# Designing a nanobody against a TscA family antitoxin

The target is a TscA family type II toxin-antitoxin system antitoxin from Mammaliicoccus: MNGEERVILTEVVEILEAVVEDKRETYTLVTEFNGDKTFLKVDREKQLESSIEWAINHIEGNIDLGIKK

The starting nanobody, numbered sequentially like the target: QVQLQESGGGLVQAGGSLRLSCAASGSVSEILRSDWDRQAPGKQRELVATIYSGGSTNYADSVKGRFTISRDNAKNTVYLQMNSLKPEDTAVYYCNALIKRAEGFSLDYWGQGTQVTVSS

Computed backbone of the complex, before any changes:
Amino acid sequence: MNGEERVILTEVVEILEAVVEDKRETYTLVTEFNGDKTFLKVDREKQLESSIEWAINHIEGNIDLGIKK
Amino acid sequence: QVQLQESGGGLVQAGGSLRLSCAASGSVSEILRSDWDRQAPGKQRELVATIYSGGSTNYADSVKGRFTISRDNAKNTVYLQMNSLKPEDTAVYYCNALIKRAEGFSLDYWGQGTQVTVSS
Repeated sequence: MNGEERVILTEVVEILEAVVEDKRETYTLVTEFNGDKTFLKVDREKQLESSIEWAINHIEGNIDLGIKK
Repeated sequence: QVQLQESGGGLVQAGGSLRLSCAASGSVSEILRSDWDRQAPGKQRELVATIYSGGSTNYADSVKGRFTISRDNAKNTVYLQMNSLKPEDTAVYYCNALIKRAEGFSLDYWGQGTQVTVSS
């Protein structure tokens, strides 16, 4: 594992740990379209789904796993 | 990790002023939005003021003209200047910050709150 891949995976782990530890009923997500930000109040289920989806996309976008091709 | 810490609360006479501070520490990159909320005993939490990264602000009607939210980016600190305080402003005040943690992902953080008590 090279240094760039280590940085990516470390970032994912740190963020997912923070998400797991922060147990609330509502969270704020942000989305952006054409420079316009939208802020949404979401429940924990949606927060967890968004963080998992982000983690998968972040890993796959920066690390060649050899799984999809 | 990121931590938020409120300070500046206390007991003040009606008509007086207080300035609250919310300091963010740790790995803080970009604060996209900061809020001050308050919760009085037996009431639901209420949004008081918002400041966005671009500098625009919004206020609850009950505090417009009396409260001012501002930010010092060099100190990663958000302020709430509270003037012309009323007994109805008595509450625990909480800060919230939405902070960019990675490309495409942000997390919101909350402080533990600071008590403001306004006596008549």

Every structure and effect described here comes from computational prediction, not from measurement.

## E103→K/S106→W

Following E103→K/S106→W in CDR3, how does the binder compare with the starting design? It is predicted to bind comparably. K103 keeps the backbone hydrogen bond to target W54, which needs no particular side chain. S106 only grazes target V30, whereas W106 rests against V30 and K37. Binder L32 gains target V30, K37 and F39, but binder F105 loses target V19, so the changes may offset each other. The starting design remains the incumbent, the design to beat.

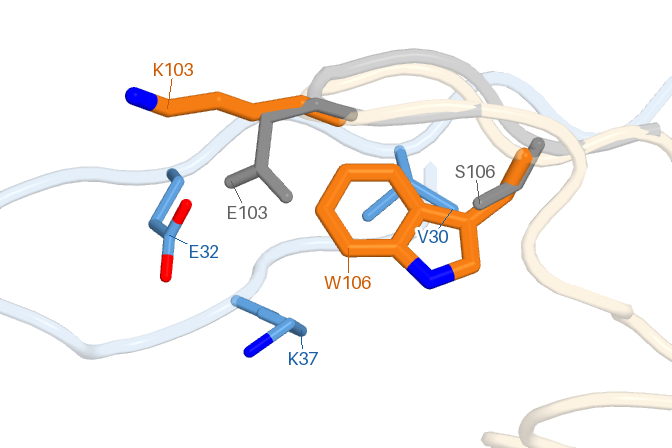
E103→K/S106→W near target V30, E32 and K37, with old side chains gray, new ones orange and target residues blue. Throughout, dashed lines are the polar contacts of just the one model drawn; a bond that most other predictions lack is treated as absent in the text.

## L98→V/E103→P

Does the CDR3 variant L98→V/E103→P retain, exceed or fall short of the incumbent's binding? It far exceeds it in the prediction. The shorter V98 trades target V30 for T28 while keeping F39. P103 preserves the backbone bond to target W54 and adds contact with H58. Binder L32 again settles against target V30, K37 and F39, while binder L107 loses V19.

Valine may fit the target's strands better, and proline may stiffen the loop in a useful shape, but their effects cannot be separated. Both are carried forward in the new incumbent.

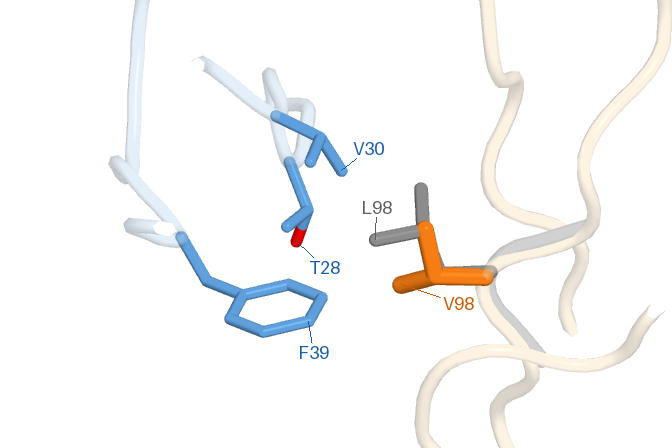
L98→V beside target T28, V30 and F39.

## A102→Y

Would A102→Y make a stronger or a weaker candidate? Neither; its predicted binding is about equivalent. The CDR3 alanine touches target I15 and W54, and tyrosine reaches E11 as well. Binder Q1 and R101 gain polar contacts with target E14, and binder L107 regains V19. However, binder P103 loses target W54 and H58, and binder F105 loses V19. The ring seems to redistribute contacts without net benefit, so A102 stays.

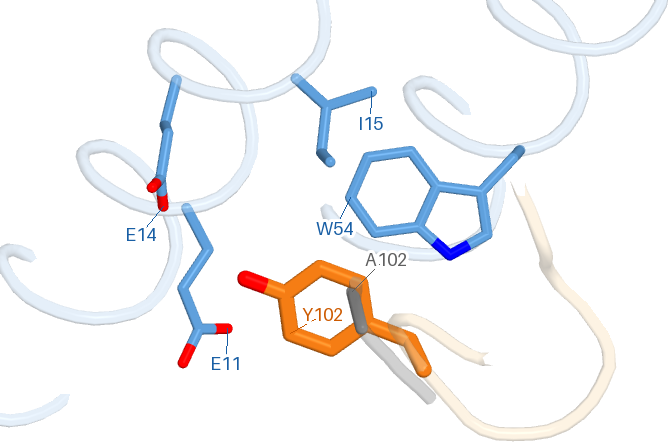
A102→Y with target E11, E14, I15 and W54.

## F105→E

Does binding survive F105→E intact? No, it is predicted to weaken sharply. This CDR3 phenylalanine lies among I15, V19, S51 and W54 on the target's helices. Glutamate keeps only I15 and W54, and binder S106 slips away from target V30. A charged group is probably a poor replacement for an aromatic ring in this largely nonpolar site. F105 stays.

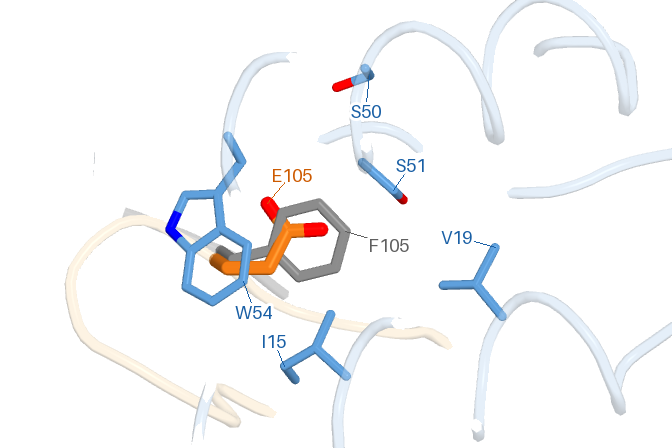
F105→E among target I15, V19, S50, S51 and W54.

## R101→Y

What is the verdict on R101→Y? It is computed to be highly detrimental. In the incumbent, this CDR3 arginine lies against target I15, but the variant cannot be placed reliably on the target. That modest contact does not explain so large an effect. Arginine's charge may matter near the acidic helix carrying target E11 and E14. R101 is kept.

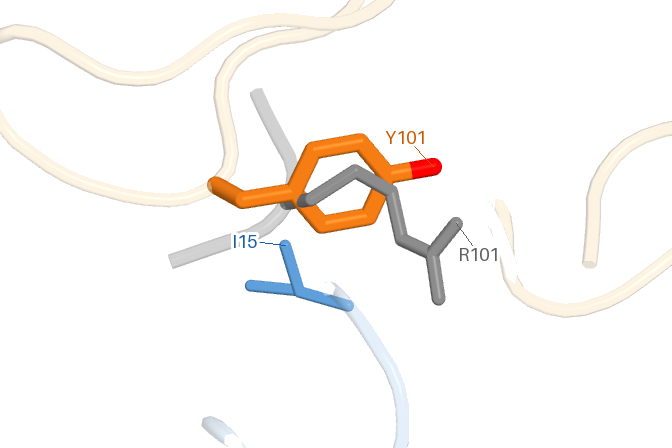
R101→Y near target I15, with the variant laid onto the earlier design's pose.

## F105→M/S106→M

Does F105→M/S106→M give the target a stronger partner than the incumbent? No, a much weaker one is predicted. Before the substitutions, F105 sits against the target's helices and S106 against target V30; afterwards, no dependable arrangement emerges. Flexible methionine may be unable to stand in for the flat ring at 105, although the change at 106 could also be responsible. Neither is adopted.

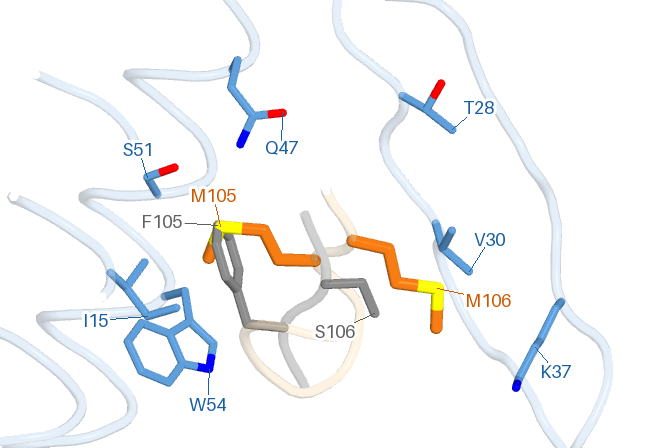
F105→M/S106→M with target I15, T28, V30, K37, Q47, S51 and W54.

## L107→F

With L107→F, how does the binder compare with the incumbent? It is predicted to bind worse. The CDR3 leucine only skims target A18, V19 and Q47. Phenylalanine makes fuller contact with V19, D22, Y27 and Q47, while binder P103 loses target H58. The added contacts would suggest the opposite result; perhaps accommodating the ring displaces the loop. L107 remains.

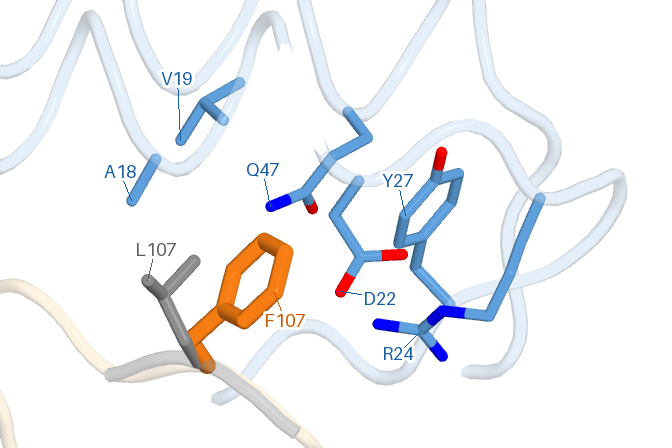
L107→F among target A18, V19, D22, R24, Y27 and Q47.

## Y52→I

Does Y52→I retain, exceed or fall short of the incumbent's binding? It roughly retains it, by prediction. The CDR2 tyrosine leans on target F39, which isoleucine hardly reaches, and binder S106 loses target V30. Neither contact appears essential, possibly because binder L32, R33 and V98 also cover F39. With nothing gained, the incumbent keeps Y52.

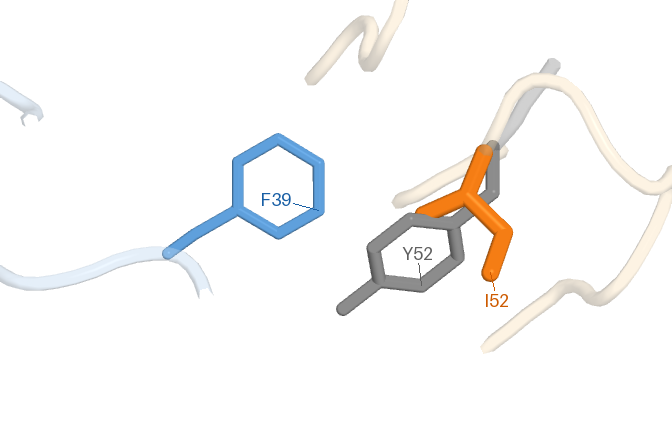
Y52→I beside target F39.

## R33→L/V98→L/L107→F

Would R33→L/V98→L/L107→F be a stronger or a weaker candidate? Much weaker, the modelling suggests. In the incumbent, R33 in CDR1 meets target F39, V98 meets T28 and F39, and L107 lightly brushes the helices. The variant has no trustworthy placement. It repeats the unfavorable L107→F and undoes part of the earlier gain, but no single substitution can be blamed. All are set aside.

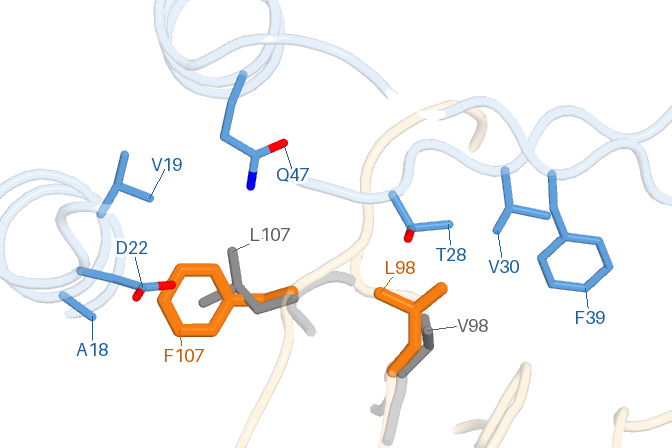
The V98→L and L107→F substitutions with target A18, V19, D22, T28, V30, F39 and Q47.

## L107→Y

Does binding come through L107→Y intact? No, it is expected to weaken greatly. Where leucine makes only glancing contact, tyrosine presses against target V19, D22, Y27 and Q47 and hydrogen-bonds to D22. Binder P103 again loses target H58. The new bond does not rescue the variant, and the contacts leave unexplained why it fares so badly. Taken with phenylalanine, this suggests that aromatic bulk suits position 107 poorly. Leucine stays.

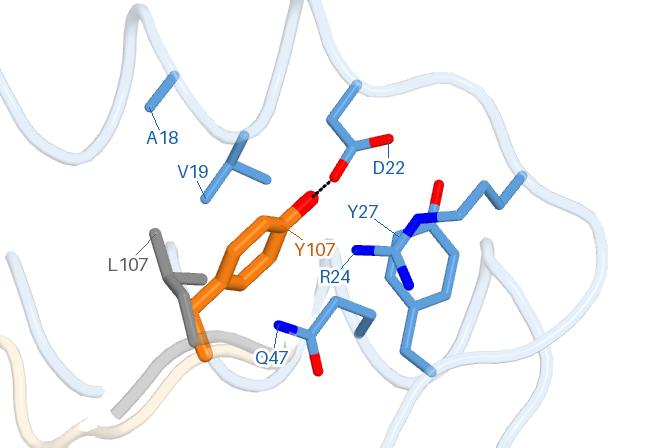
L107→Y among target A18, V19, D22, R24, Y27 and Q47.

## R101→D

And the verdict on R101→D? It is predicted to be strongly detrimental. Arginine's contact with target I15 gives way to a complex too uncertain to interpret. Aspartate is short and negative, so the nearby target glutamates might repel it. Neutral tyrosine also fares badly, however, which points to the loss of arginine's charge or shape as the shared cause. The incumbent is unchanged.

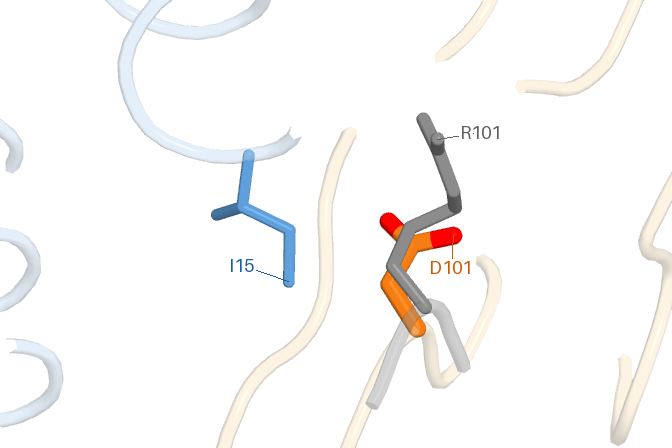
R101→D near target I15.

## L32→W/L107→N

Does L32→W/L107→N offer the target a stronger partner? No, a far weaker one, as modelled. Binder L32 in CDR1 fits against target V30, K37 and F39, while L107 sits loosely by A18, V19 and Q47. The variant finds no convincing position on the target. Tryptophan may crowd the strands, or polar asparagine may suit its surroundings poorly; the pair does not distinguish these possibilities. Both leucines remain.

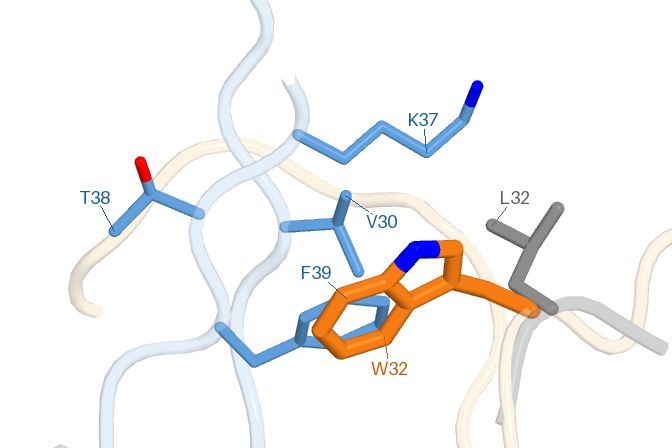
L32→W near target V30, K37, T38 and F39, with the variant laid onto the earlier design's pose.

## A102→L/G104→W

After A102→L/G104→W, how does the binder compare with the incumbent? It is predicted to bind far worse. In the incumbent's CDR3, A102 touches target I15 and W54, and G104 just grazes W54. The variant's contacts cannot be assigned with confidence. Since position 102 tolerates tyrosine, suspicion falls on replacing glycine, which may allow a tight turn with little spare room. That change is not tested alone, and neither substitution is kept.

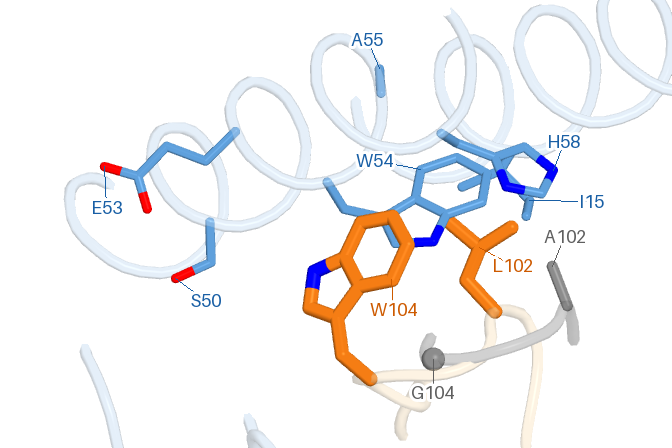
A102→L/G104→W near target I15, S50, E53, W54, A55 and H58, with the variant laid onto the earlier design's pose.

## F105→Y

Does F105→Y retain, exceed or fall short of the incumbent's binding? It exceeds it in the computed comparison. Tyrosine keeps the ring's contacts with target I15, S51 and W54 and exchanges V19 for S50. It also hydrogen-bonds to Q47, S50 and the backbone of S51. Binder A102 gains target E11, and binder L107 gains I15. Unlike glutamate, tyrosine preserves the aromatic core, and its hydroxyl probably suits the polar edge of this site. The variant becomes the incumbent.

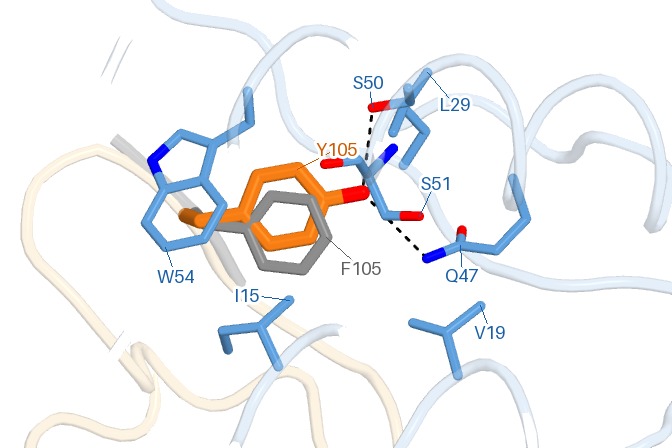
F105→Y among target I15, V19, L29, Q47, S50, S51 and W54.

## R33→Y

Would R33→Y make a stronger or a weaker candidate? A much weaker one, according to the prediction. Both side chains lie against target F39, and binder L107 even gains target V19, so the contacts do not account for the decline. Arginine may contribute favorable electrostatics toward this acidic target or help shape CDR1. R33 is retained.

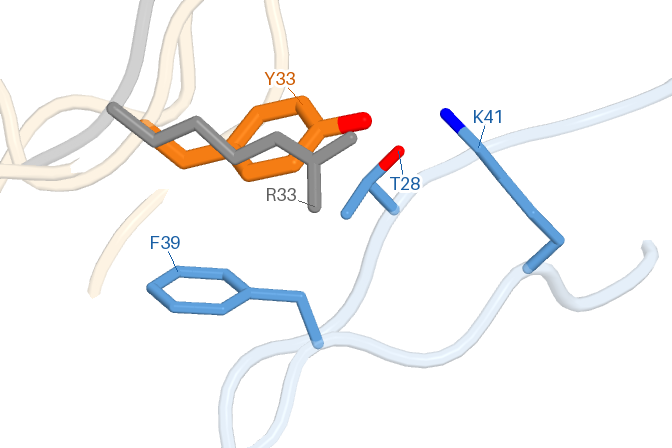
R33→Y with target T28, F39 and K41.

## L32→D/Y105→F/S106→W

Does binding survive L32→D/Y105→F/S106→W intact? Yes, and it is predicted to improve. Binder D32 gives up target V30 but keeps K37 and F39, adding a salt bridge to K37. W106 covers target V30, E32 and K37, where serine scarcely reaches V30. F105 surrenders tyrosine's hydrogen bonds and its S50 contact while holding target I15, S51 and W54, and binder L107 loses I15.

Aspartate and tryptophan may complement each other, one pairing with the lysine while the other covers the vacated valine. Still, S106→W brings no net gain in its earlier pairing with E103→K, and none of these substitutions can be credited alone. All three are carried forward.

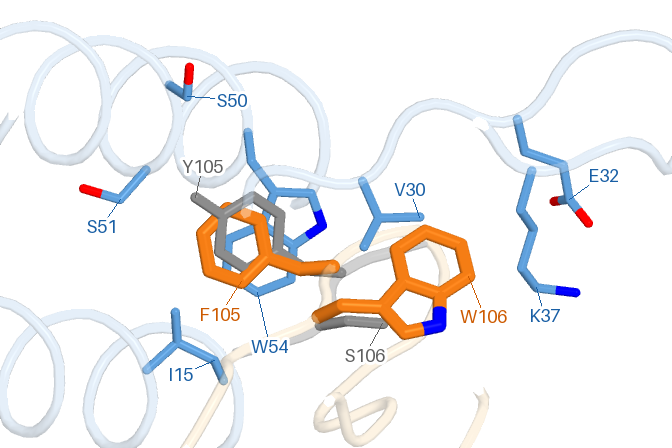
The Y105→F and S106→W substitutions with target I15, V30, E32, K37, S50, S51 and W54.

## What the target asks of a binder

The best design overall carries L32→D/L98→V/E103→P/S106→W. Its modelled interface is confident, and it is predicted to bind far better than the starting nanobody.

Its sequence is: QVQLQESGGGLVQAGGSLRLSCAASGSVSEIDRSDWDRQAPGKQRELVATIYSGGSTNYADSVKGRFTISRDNAKNTVYLQMNSLKPEDTAVYYCNAVIKRAPGFWLDYWGQGTQVTVSS

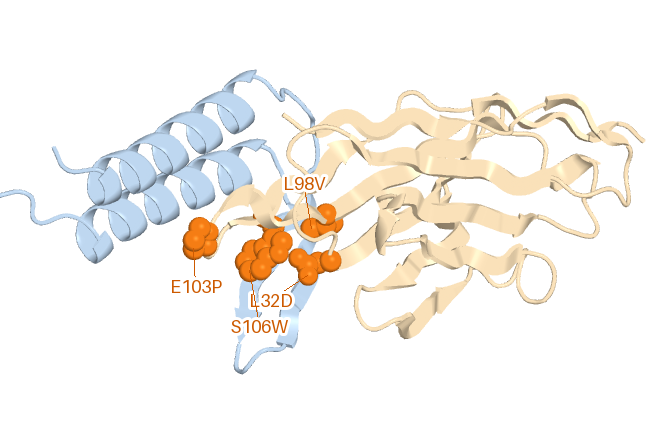
The final complex, with the target pale blue, the binder pale orange and side chains that differ from the start as orange spheres.

On the target's helices, the predictions favor an aromatic residue at binder position 105, against I15, S51 and W54. Tyrosine wins the direct comparison, though the best combination uses phenylalanine. The neighboring loop does well with arginine at 101, alanine or tyrosine at 102, proline at 103 and glycine at 104.

On the strands, they favor binder V98 against target T28 and F39, R33 against F39, and D32 with W106 around target K37, although the support for V98, P103, D32 and W106 comes only from combined substitutions. Position 52 accepts isoleucine as well as tyrosine. Binder D108 forms a salt bridge with target R24 and hydrogen bonds with R24 and T28, and framework W110 also rests on R24. These contacts are present in both the starting and final designs, but their importance is untested.

The predictions argue against glutamate at binder position 105, aromatic rings at 107, tyrosine or aspartate at 101, and tyrosine at 33. Bulk at 32 or 104 is suspect on less direct evidence. As position 107 shows, a side chain that touches more of this target does not necessarily improve predicted binding.